# Antibody Fv design against a BolA family transcriptional regulator

Target, a BolA family transcriptional regulator from Alphaproteobacteria: MNRKAKITNILNENLDLYRCYVSDVSESHKGHSGYVKGEETHFEVFIISNDFENKNRLERHKMVNNFLKNEFLGSLHSITYKLMTVSESKKN

Starting Fv, numbered sequentially along each chain: VH: EVKLEESGGGLVQPGGSMKLSCATSGFSFRLLLMDWVRQSPEKGLEWVAEILLKSTKGATYYAESVKGRFTISRDDSKRRVYLQMNTLRAEDTGIYYCTGAGVTDVPPLYWGQGTLVTVSA VL: DVVMTQTPLSLPVSLGNQASISCRSSQSLGDSFLYNLFHWYLQKPGQSPKLLIYKVSDRASGVPDRFSGSGSGTDFTLKISRVEAEDLGVYFCSQGKYAYLTFGSGTKLEIK

Predicted structure:
Amino acid sequence: MNRKAKITNILNENLDLYRCYVSDVSESHKGHSGYVKGEETHFEVFIISNDFENKNRLERHKMVNNFLKNEFLGSLHSITYKLMTVSESKKN
Amino acid sequence: EVKLEESGGGLVQPGGSMKLSCATSGFSFRLLLMDWVRQSPEKGLEWVAEILLKSTKGATYYAESVKGRFTISRDDSKRRVYLQMNTLRAEDTGIYYCTGAGVTDVPPLYWGQGTLVTVSA
Amino acid sequence: DVVMTQTPLSLPVSLGNQASISCRSSQSLGDSFLYNLFHWYLQKPGQSPKLLIYKVSDRASGVPDRFSGSGSGTDFTLKISRVEAEDLGVYFCSQGKYAYLTFGSGTKLEIK
Repeated sequence: MNRKAKITNILNENLDLYRCYVSDVSESHKGHSGYVKGEETHFEVFIISNDFENKNRLERHKMVNNFLKNEFLGSLHSITYKLMTVSESKKN
Repeated sequence: EVKLEESGGGLVQPGGSMKLSCATSGFSFRLLLMDWVRQSPEKGLEWVAEILLKSTKGATYYAESVKGRFTISRDDSKRRVYLQMNTLRAEDTGIYYCTGAGVTDVPPLYWGQGTLVTVSA
Repeated sequence: DVVMTQTPLSLPVSLGNQASISCRSSQSLGDSFLYNLFHWYLQKPGQSPKLLIYKVSDRASGVPDRFSGSGSGTDFTLKISRVEAEDLGVYFCSQGKYAYLTFGSGTKLEIK
């Protein structure tokens, strides 16, 4: 199972997801710190979940990072997050 | 293979009520995000309502044109989603589709065949 | 609310020629995460809509590589490099900025 699929499964198991998009953006980081050719080292993760209600941005990042902590033991270098409640996601 | 099948459409007079049903199979019911979308010659495809099946709280959302008149709901034991339509108007006439996707998929990925609702005196 | 404007509304094309359909959003999708929410659908005669292109440019399963999508900001394009008879139908763009679904008015592809 590739890292994109592992991350998606972990998030789906730990959060009550409204939306969850996991994108491997490693090739746009070629030549940067933590890039490893042929490995999934950099991700963008967009989550909409009401599990983020009453949590500030730092608390949301810590919560999600805690679910994914074992993935950072390997070659996973970074994840960029967008973490929203459903209410926040419906604002124009 | 995910299958969605709408039923319950027909002819109804203005001011009347109707309840649509969408049967789901071939996918875990709780992994679905379900929408009703309607189609008419005048307005094309128009989003109507949405329910999150993954959450046991079942958050619901409505288009402004139907808010207060329509109610989306679910029956997990029967693997069905419903659309209760009250105070029907001529402009509610159209083919009603249920649509679905997993929350990690690109919605709407699956469409039923549609059920025709005609609101006419 | 987001309004999706498609052009043209009717597109007559000869078999084998290229077709190009435009979709303009009333609000920018300038955030890269939002491009996950822009899609194209094809409704063949007598059928329900079916997903054709998702995430701006990714082909749905079974969609031939003669179909391609592109775009950014407010402007999105669907191209068919060599139109075939089976491509007949109405093409819809859709966007759900974060959560809500909105659809374009449709472009009817007609074979000359």

All structures here are computer models, and every effect on binding is predicted from them rather than measured.

## Light CDR1 and heavy CDR3

The first mutant is heavy D105G with light F33H. Heavy D105 grazes target Y21, while light F33 lies against target E44, V45, F46, T80, Y81 and K82. When these substitutions enter the starting design, predicted binding declines. No reliable pose emerges; histidine may be too polar for the patch that phenylalanine covers.

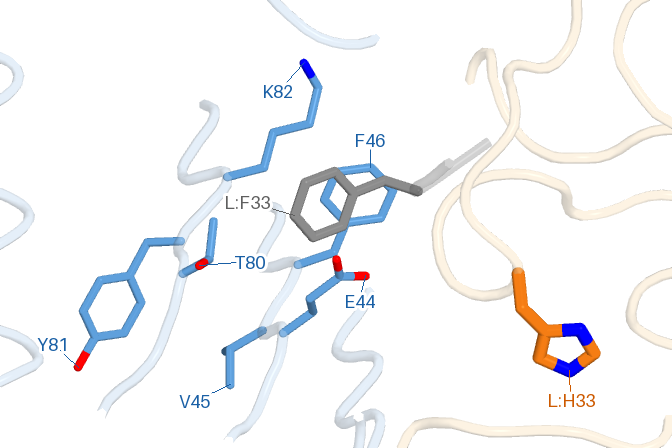
Light F33H overlaid on the earlier pose near target E44, F46 and K82, with the old side chain gray, the new one orange and target residues blue. In every panel, a dashed line is a polar contact in that particular model; the text follows the consensus of the predictions, so the two can differ.

Heavy L52F with light F33R/L37A changes the same phenylalanine and two leucines: heavy L52 rests on target Y18, and light L37 on target Y21. When these are applied, contact with the target should weaken. The model cannot place the antibody with confidence. Arginine beside target K82 is one plausible problem, though any of the substitutions could contribute.

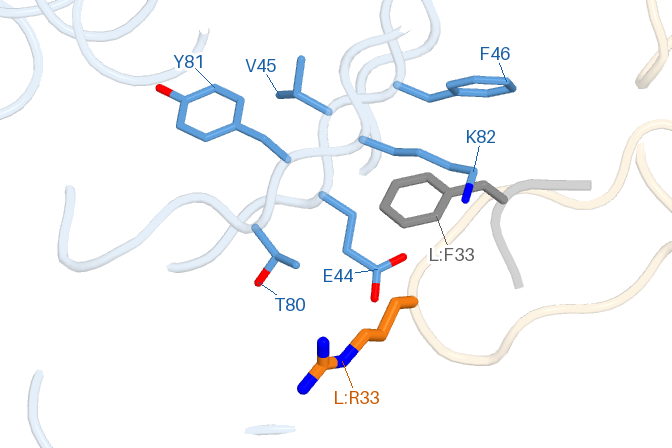
Light F33R overlaid on the earlier pose near target E44, F46 and K82.

Next is heavy T104S with light K55F. Heavy T104 touches target T8 on a helix, and light K55 sits near the likewise positive target K4. With both in place, the target is predicted to be engaged worse than by the starting design. The pose is uncertain, so the cause is unclear, but removing a repulsion evidently does not guarantee a gain.

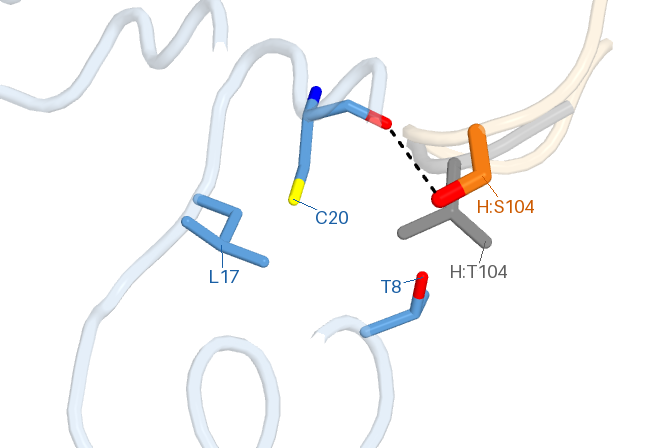
Heavy T104S with target T8, L17 and C20.

Heavy T104L/D105L with light N36Y alters the contact with target T8 and two with target Y21, made faintly by heavy D105 and more fully by light N36. Here, predicted binding stays about where it was. Heavy L104 still meets T8, heavy L105 has no stable partner, and light Y36 reaches target Y21, S23 and F46 and hydrogen-bonds to E44. Losses elsewhere may offset this, including the salt bridge from heavy E50 to target K90. The starting design is retained.

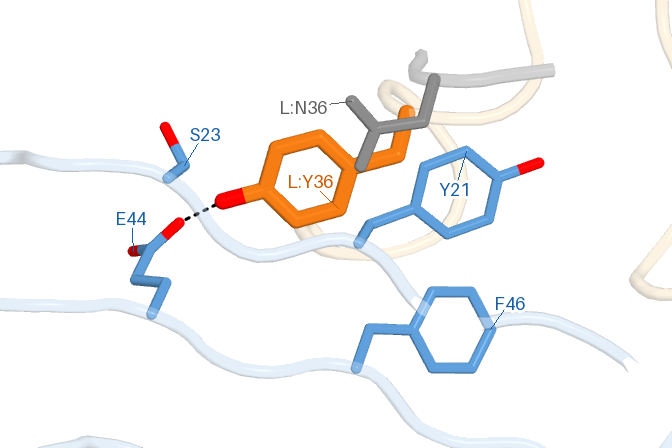
Light N36Y with target Y21, S23, E44 and F46.

## The CDR3 loops and their neighbours

Heavy V106P with light K97A replaces a valine with no lasting target contact and a lysine that skims target S89. Set against the starting design, this mutant's predicted binding is superior. Neither new residue adds a contact, but light Y98 gains a backbone hydrogen bond with target S89, heavy K54 bonds to the backbone of target L15, and heavy Y61 meets target Y18. The effect looks indirect, perhaps through loop shape or reduced positive charge. This becomes the best design so far.

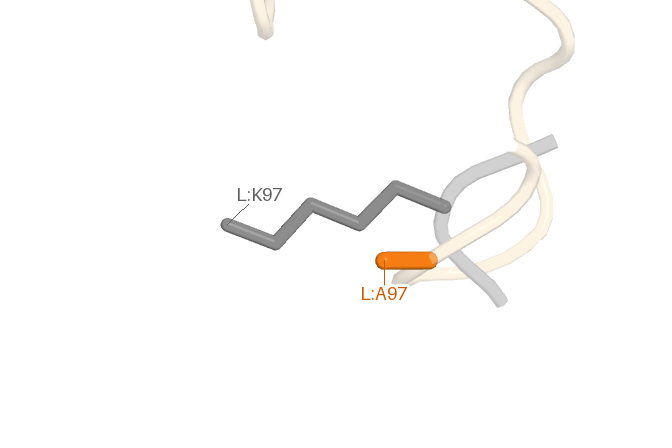
Light K97A, with no target residue near enough to be drawn.

Heavy V103G/P106I changes the new proline, which does not touch the target, and a valine that nestles against target L17 and Y18 while pairing its backbone with C20. When it is introduced into the best design so far, modelled binding declines. Neither new residue holds a contact, and light Y98 loses its bond to target S89. Glycine could form the same backbone bond, so the valine side chain probably helps hold the loop in position.

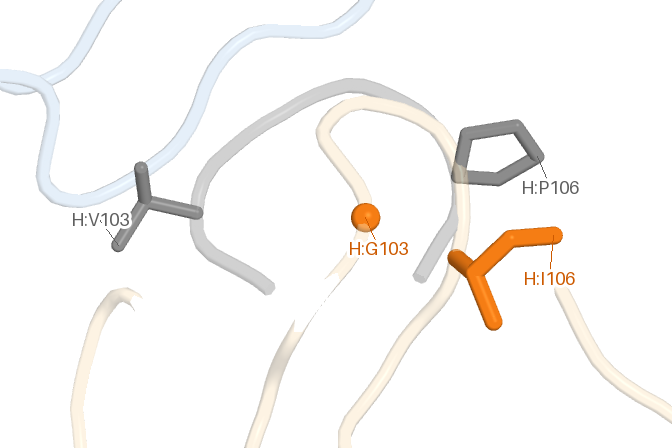
Heavy V103G/P106I with the old binder overlaid on the new pose and no target residue near enough to be drawn.

Heavy L52S with light L37G shrinks two leucines, the heavy one now against target L17 and Y18, the light one against target Y21 and F46. When these are applied, contact with the target should remain about as strong. Heavy S52 still touches Y18, while light G37 loses its contacts. The pose shifts, bringing heavy L32 onto target Y18 and R19, which may compensate. Neither substitution is kept.

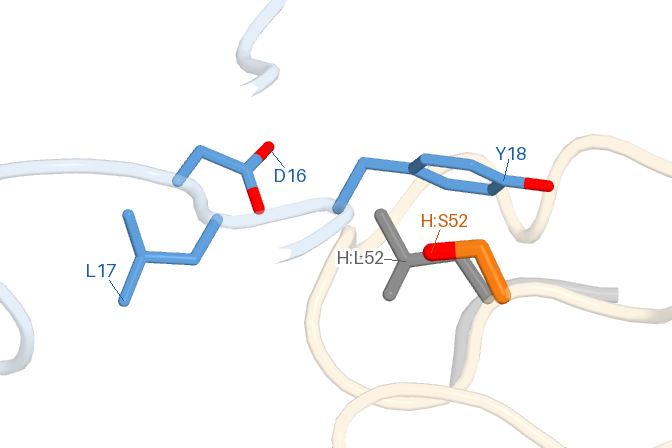
Heavy L52S with target D16, L17 and Y18.

Heavy D105M with light F33S returns to the aspartate grazing target Y21 and the ring covering the patch around target F46. With these in place, the target is expected to be engaged worse than by the best design so far. Neither replacement finds a stable partner, the antibody moves, and light N36 leaves target Y21. Serine is probably too small to stand in for the ring.

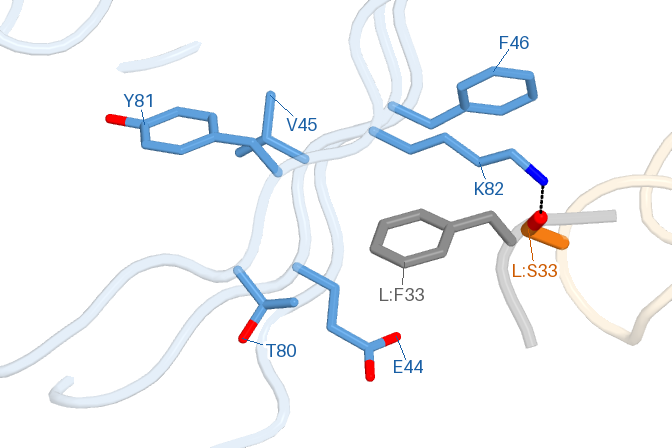
Light F33S with target E44, F46, Y81 and K82.

In light D31N/Y98L, the aspartate being replaced forms a salt bridge with target K82, and the tyrosine lies along target S89 to N92, bonding to the S89 backbone. Predicted binding probably gets worse. Light N31 lets go of K82, as might follow from losing its charge, and light L98 only brushes the target's tail.

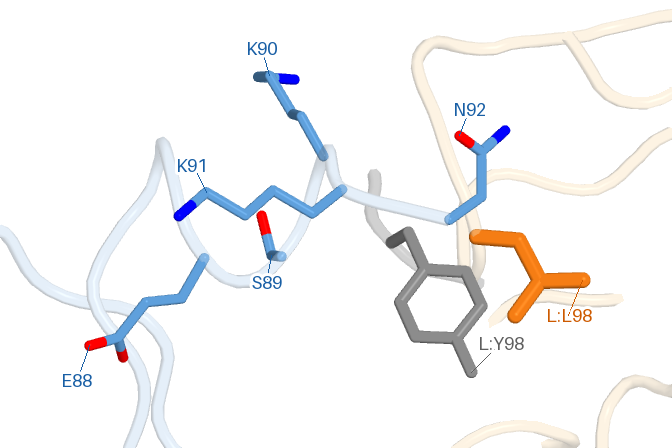
Light Y98L with target S89, K90, K91 and N92.

## Around target Y18, R19 and K90

Heavy E50Y/V103Y puts rings on two neighbours of target Y18: the glutamate that hydrogen-bonds to it and the valine that also pairs with target C20. Compared with the best design so far, its predicted binding is far inferior. No dependable pose is found. Crowding is a likely cause, along with the loss of an acid near target R19 and K90.

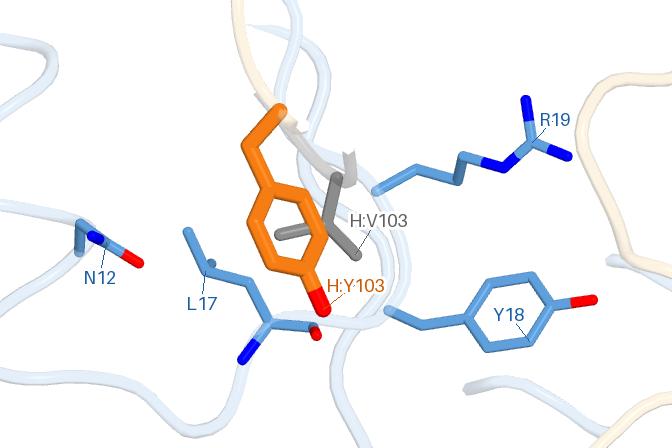
Heavy V103Y overlaid on the earlier pose near target N12, L17, Y18 and R19.

Next comes heavy T56L with light G96R/A99G. Heavy T56 and light G96 have no regular partners, while light A99 touches target Y18, S89 and K90 and bonds to the S89 backbone. When these enter the best design so far, predicted binding improves greatly. Heavy L56 settles on target D16 and Y18, and heavy L52 reaches target V86. Light G99 makes only faint contact, and light R96 sits near the positive target R19 and K90. Added nonpolar packing may explain the gain, though the contacts do not show how the light substitutions would help. All three are carried forward.

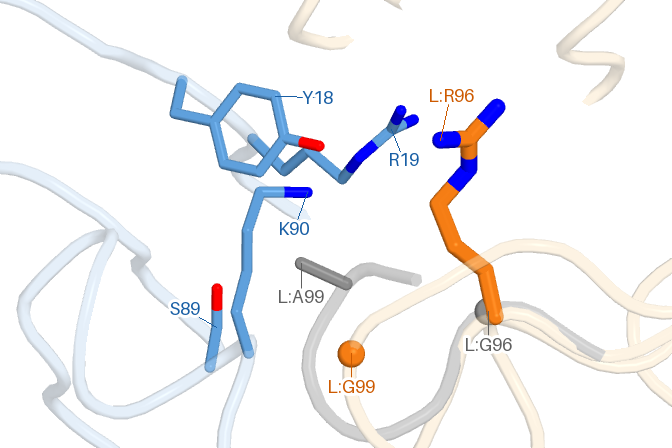
Light G96R/A99G with target Y18, R19, S89 and K90.

Heavy V103F with light F33L/Y98W changes the valine at target L17, Y18 and C20, the ring on the target F46 patch, and a tyrosine now touching only target N92. When these are applied, contact with the target should weaken sharply. Heavy F103 meets target N12 and L17 but loses the C20 bond. Light L33 just skims target S23 and E44, and light W98 stays on N92. It seems the heavy site has little room for a ring, while the light F33 site needs more than a leucine.

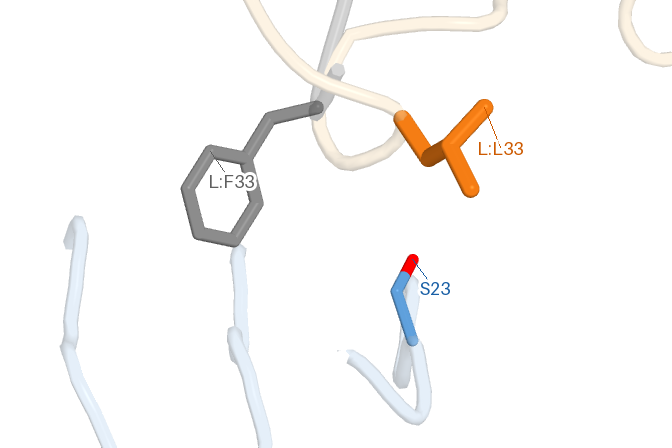
Light F33L near target S23, with the old binder overlaid on the new pose.

Heavy A101E with light Y98H replaces an alanine without steady contacts and the tyrosine on target N92. With both in place, the target is predicted to be engaged better than by the best design so far. Heavy E101 forms a salt bridge with target R19. Light H98 stays against N92 and hydrogen-bonds to its backbone, and the light A97 backbone also bonds to N92. Both the charge pairing and the hydrogen bonds plausibly help, and this mutant becomes the best design so far.

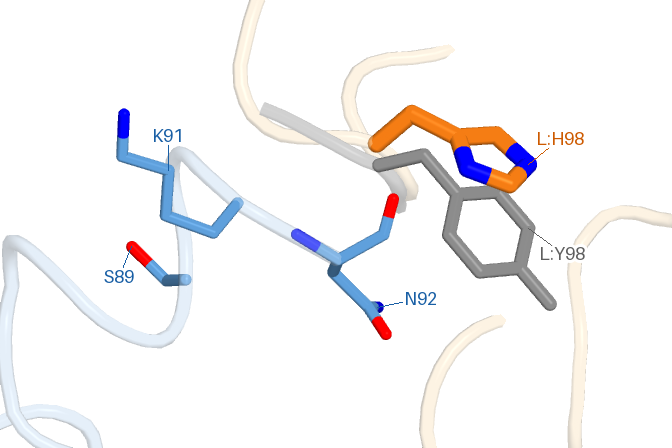
Light Y98H with target S89, K91 and N92.

Heavy L56V with light L37D/Y100Q alters three packing residues: heavy L56 on target D16 and Y18, light L37 on target R19, Y21 and F46, and light Y100 on target K90. For this mutant, predicted binding gets much worse. The model yields no trustworthy pose. Each substitution removes nonpolar surface, and aspartate may be costly to bury against aromatic rings.

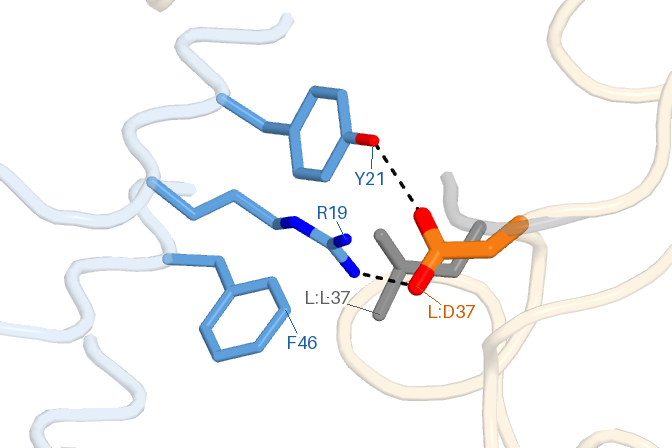
Light L37D with target R19, Y21 and F46.

Light L37V/R96V changes that same light leucine and the arginine that lies against target R19, near K90. Set against the best design so far, its computed binding is far inferior. Light V37 keeps only target Y21, light V96 hardly reaches R19, and light H98 loses its bond to target N92. Since glycine at light 37 was tolerated in an earlier mutant, the arginine may matter, its packing perhaps outweighing the repulsion.

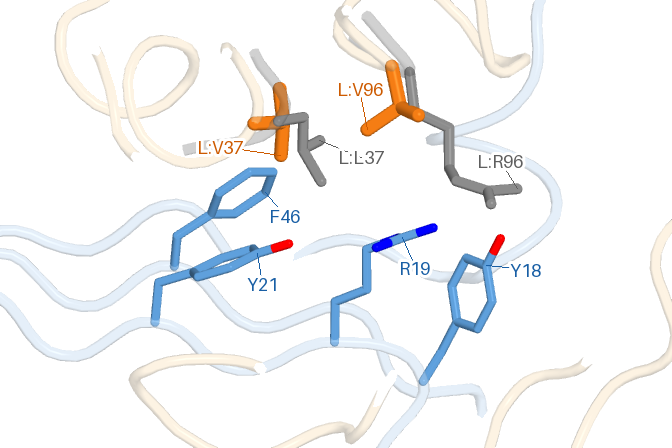
Light L37V/R96V with target Y18, R19, Y21 and F46.

Heavy L33F/L56W enlarges two leucines on target Y18, the first also touching target R19 and the second D16. When it is introduced into the best design so far, predicted binding declines steeply. Heavy F33 keeps its partners, but heavy W56 moves to target N50. Heavy V103 loses its bond to target C20, and heavy T104 leaves target T8. The extra bulk probably unseats heavy CDR3.

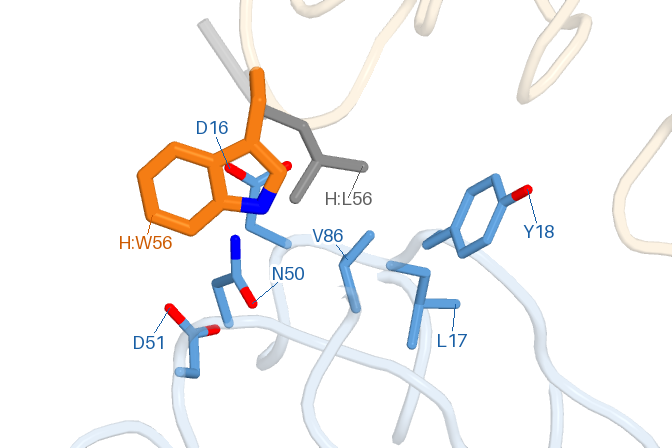
Heavy L56W with target D16, Y18, N50 and V86.

## The whole interface

The best design overall carries heavy T56L/A101E/V106P and light G96R/K97A/Y98H/A99G. It is predicted to bind far better than the start, with a confidently modelled interface.

Final Fv: VH: EVKLEESGGGLVQPGGSMKLSCATSGFSFRLLLMDWVRQSPEKGLEWVAEILLKSLKGATYYAESVKGRFTISRDDSKRRVYLQMNTLRAEDTGIYYCTGEGVTDPPPLYWGQGTLVTVSA VL: DVVMTQTPLSLPVSLGNQASISCRSSQSLGDSFLYNLFHWYLQKPGQSPKLLIYKVSDRASGVPDRFSGSGSGTDFTLKISRVEAEDLGVYFCSQRAHGYLTFGSGTKLEIK

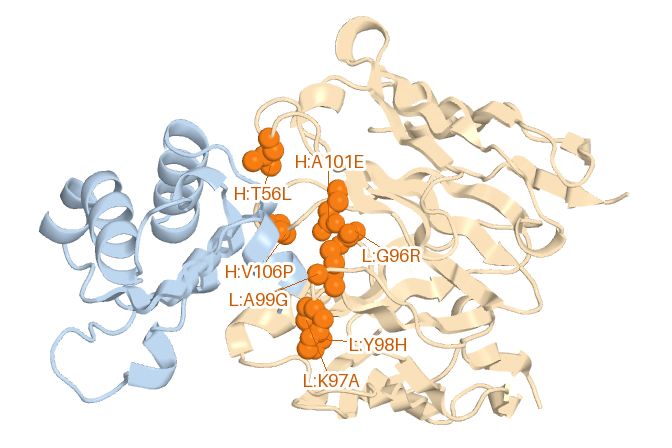
The final complex, with the target pale blue, the binder pale orange and side chains that differ from the start as orange spheres.

## What the target wants

Every mutant combines substitutions, so preferences at single positions are inferences.

Around target D16 to C20, the predictions favor modest aliphatic side chains: leucine at heavy 33 and 56, and valine at heavy 103, whose backbone pairs with C20. Acids suit the nearby positive charges, with heavy E50 facing target R19 and K90, heavy E101 facing R19, and light D31 facing K82.

On the target's strands, they favor phenylalanine at light 33 across the E44 to F46 and T80 to K82 patch. Leucine at light 37 covers target Y21 and F46, though it is not always essential. At the target's S89 to N92 tail, they favor small residues at light 97 and 99, hydrogen-bonding histidine at light 98, and tyrosine at light 100 against K90.

The predictions argue against replacing light F33, putting glycine or a ring at heavy 103, and crowding target Y18 with aromatics. They also caution against removing a residue merely for its like charge: light K55 and R96 both remain in the best design.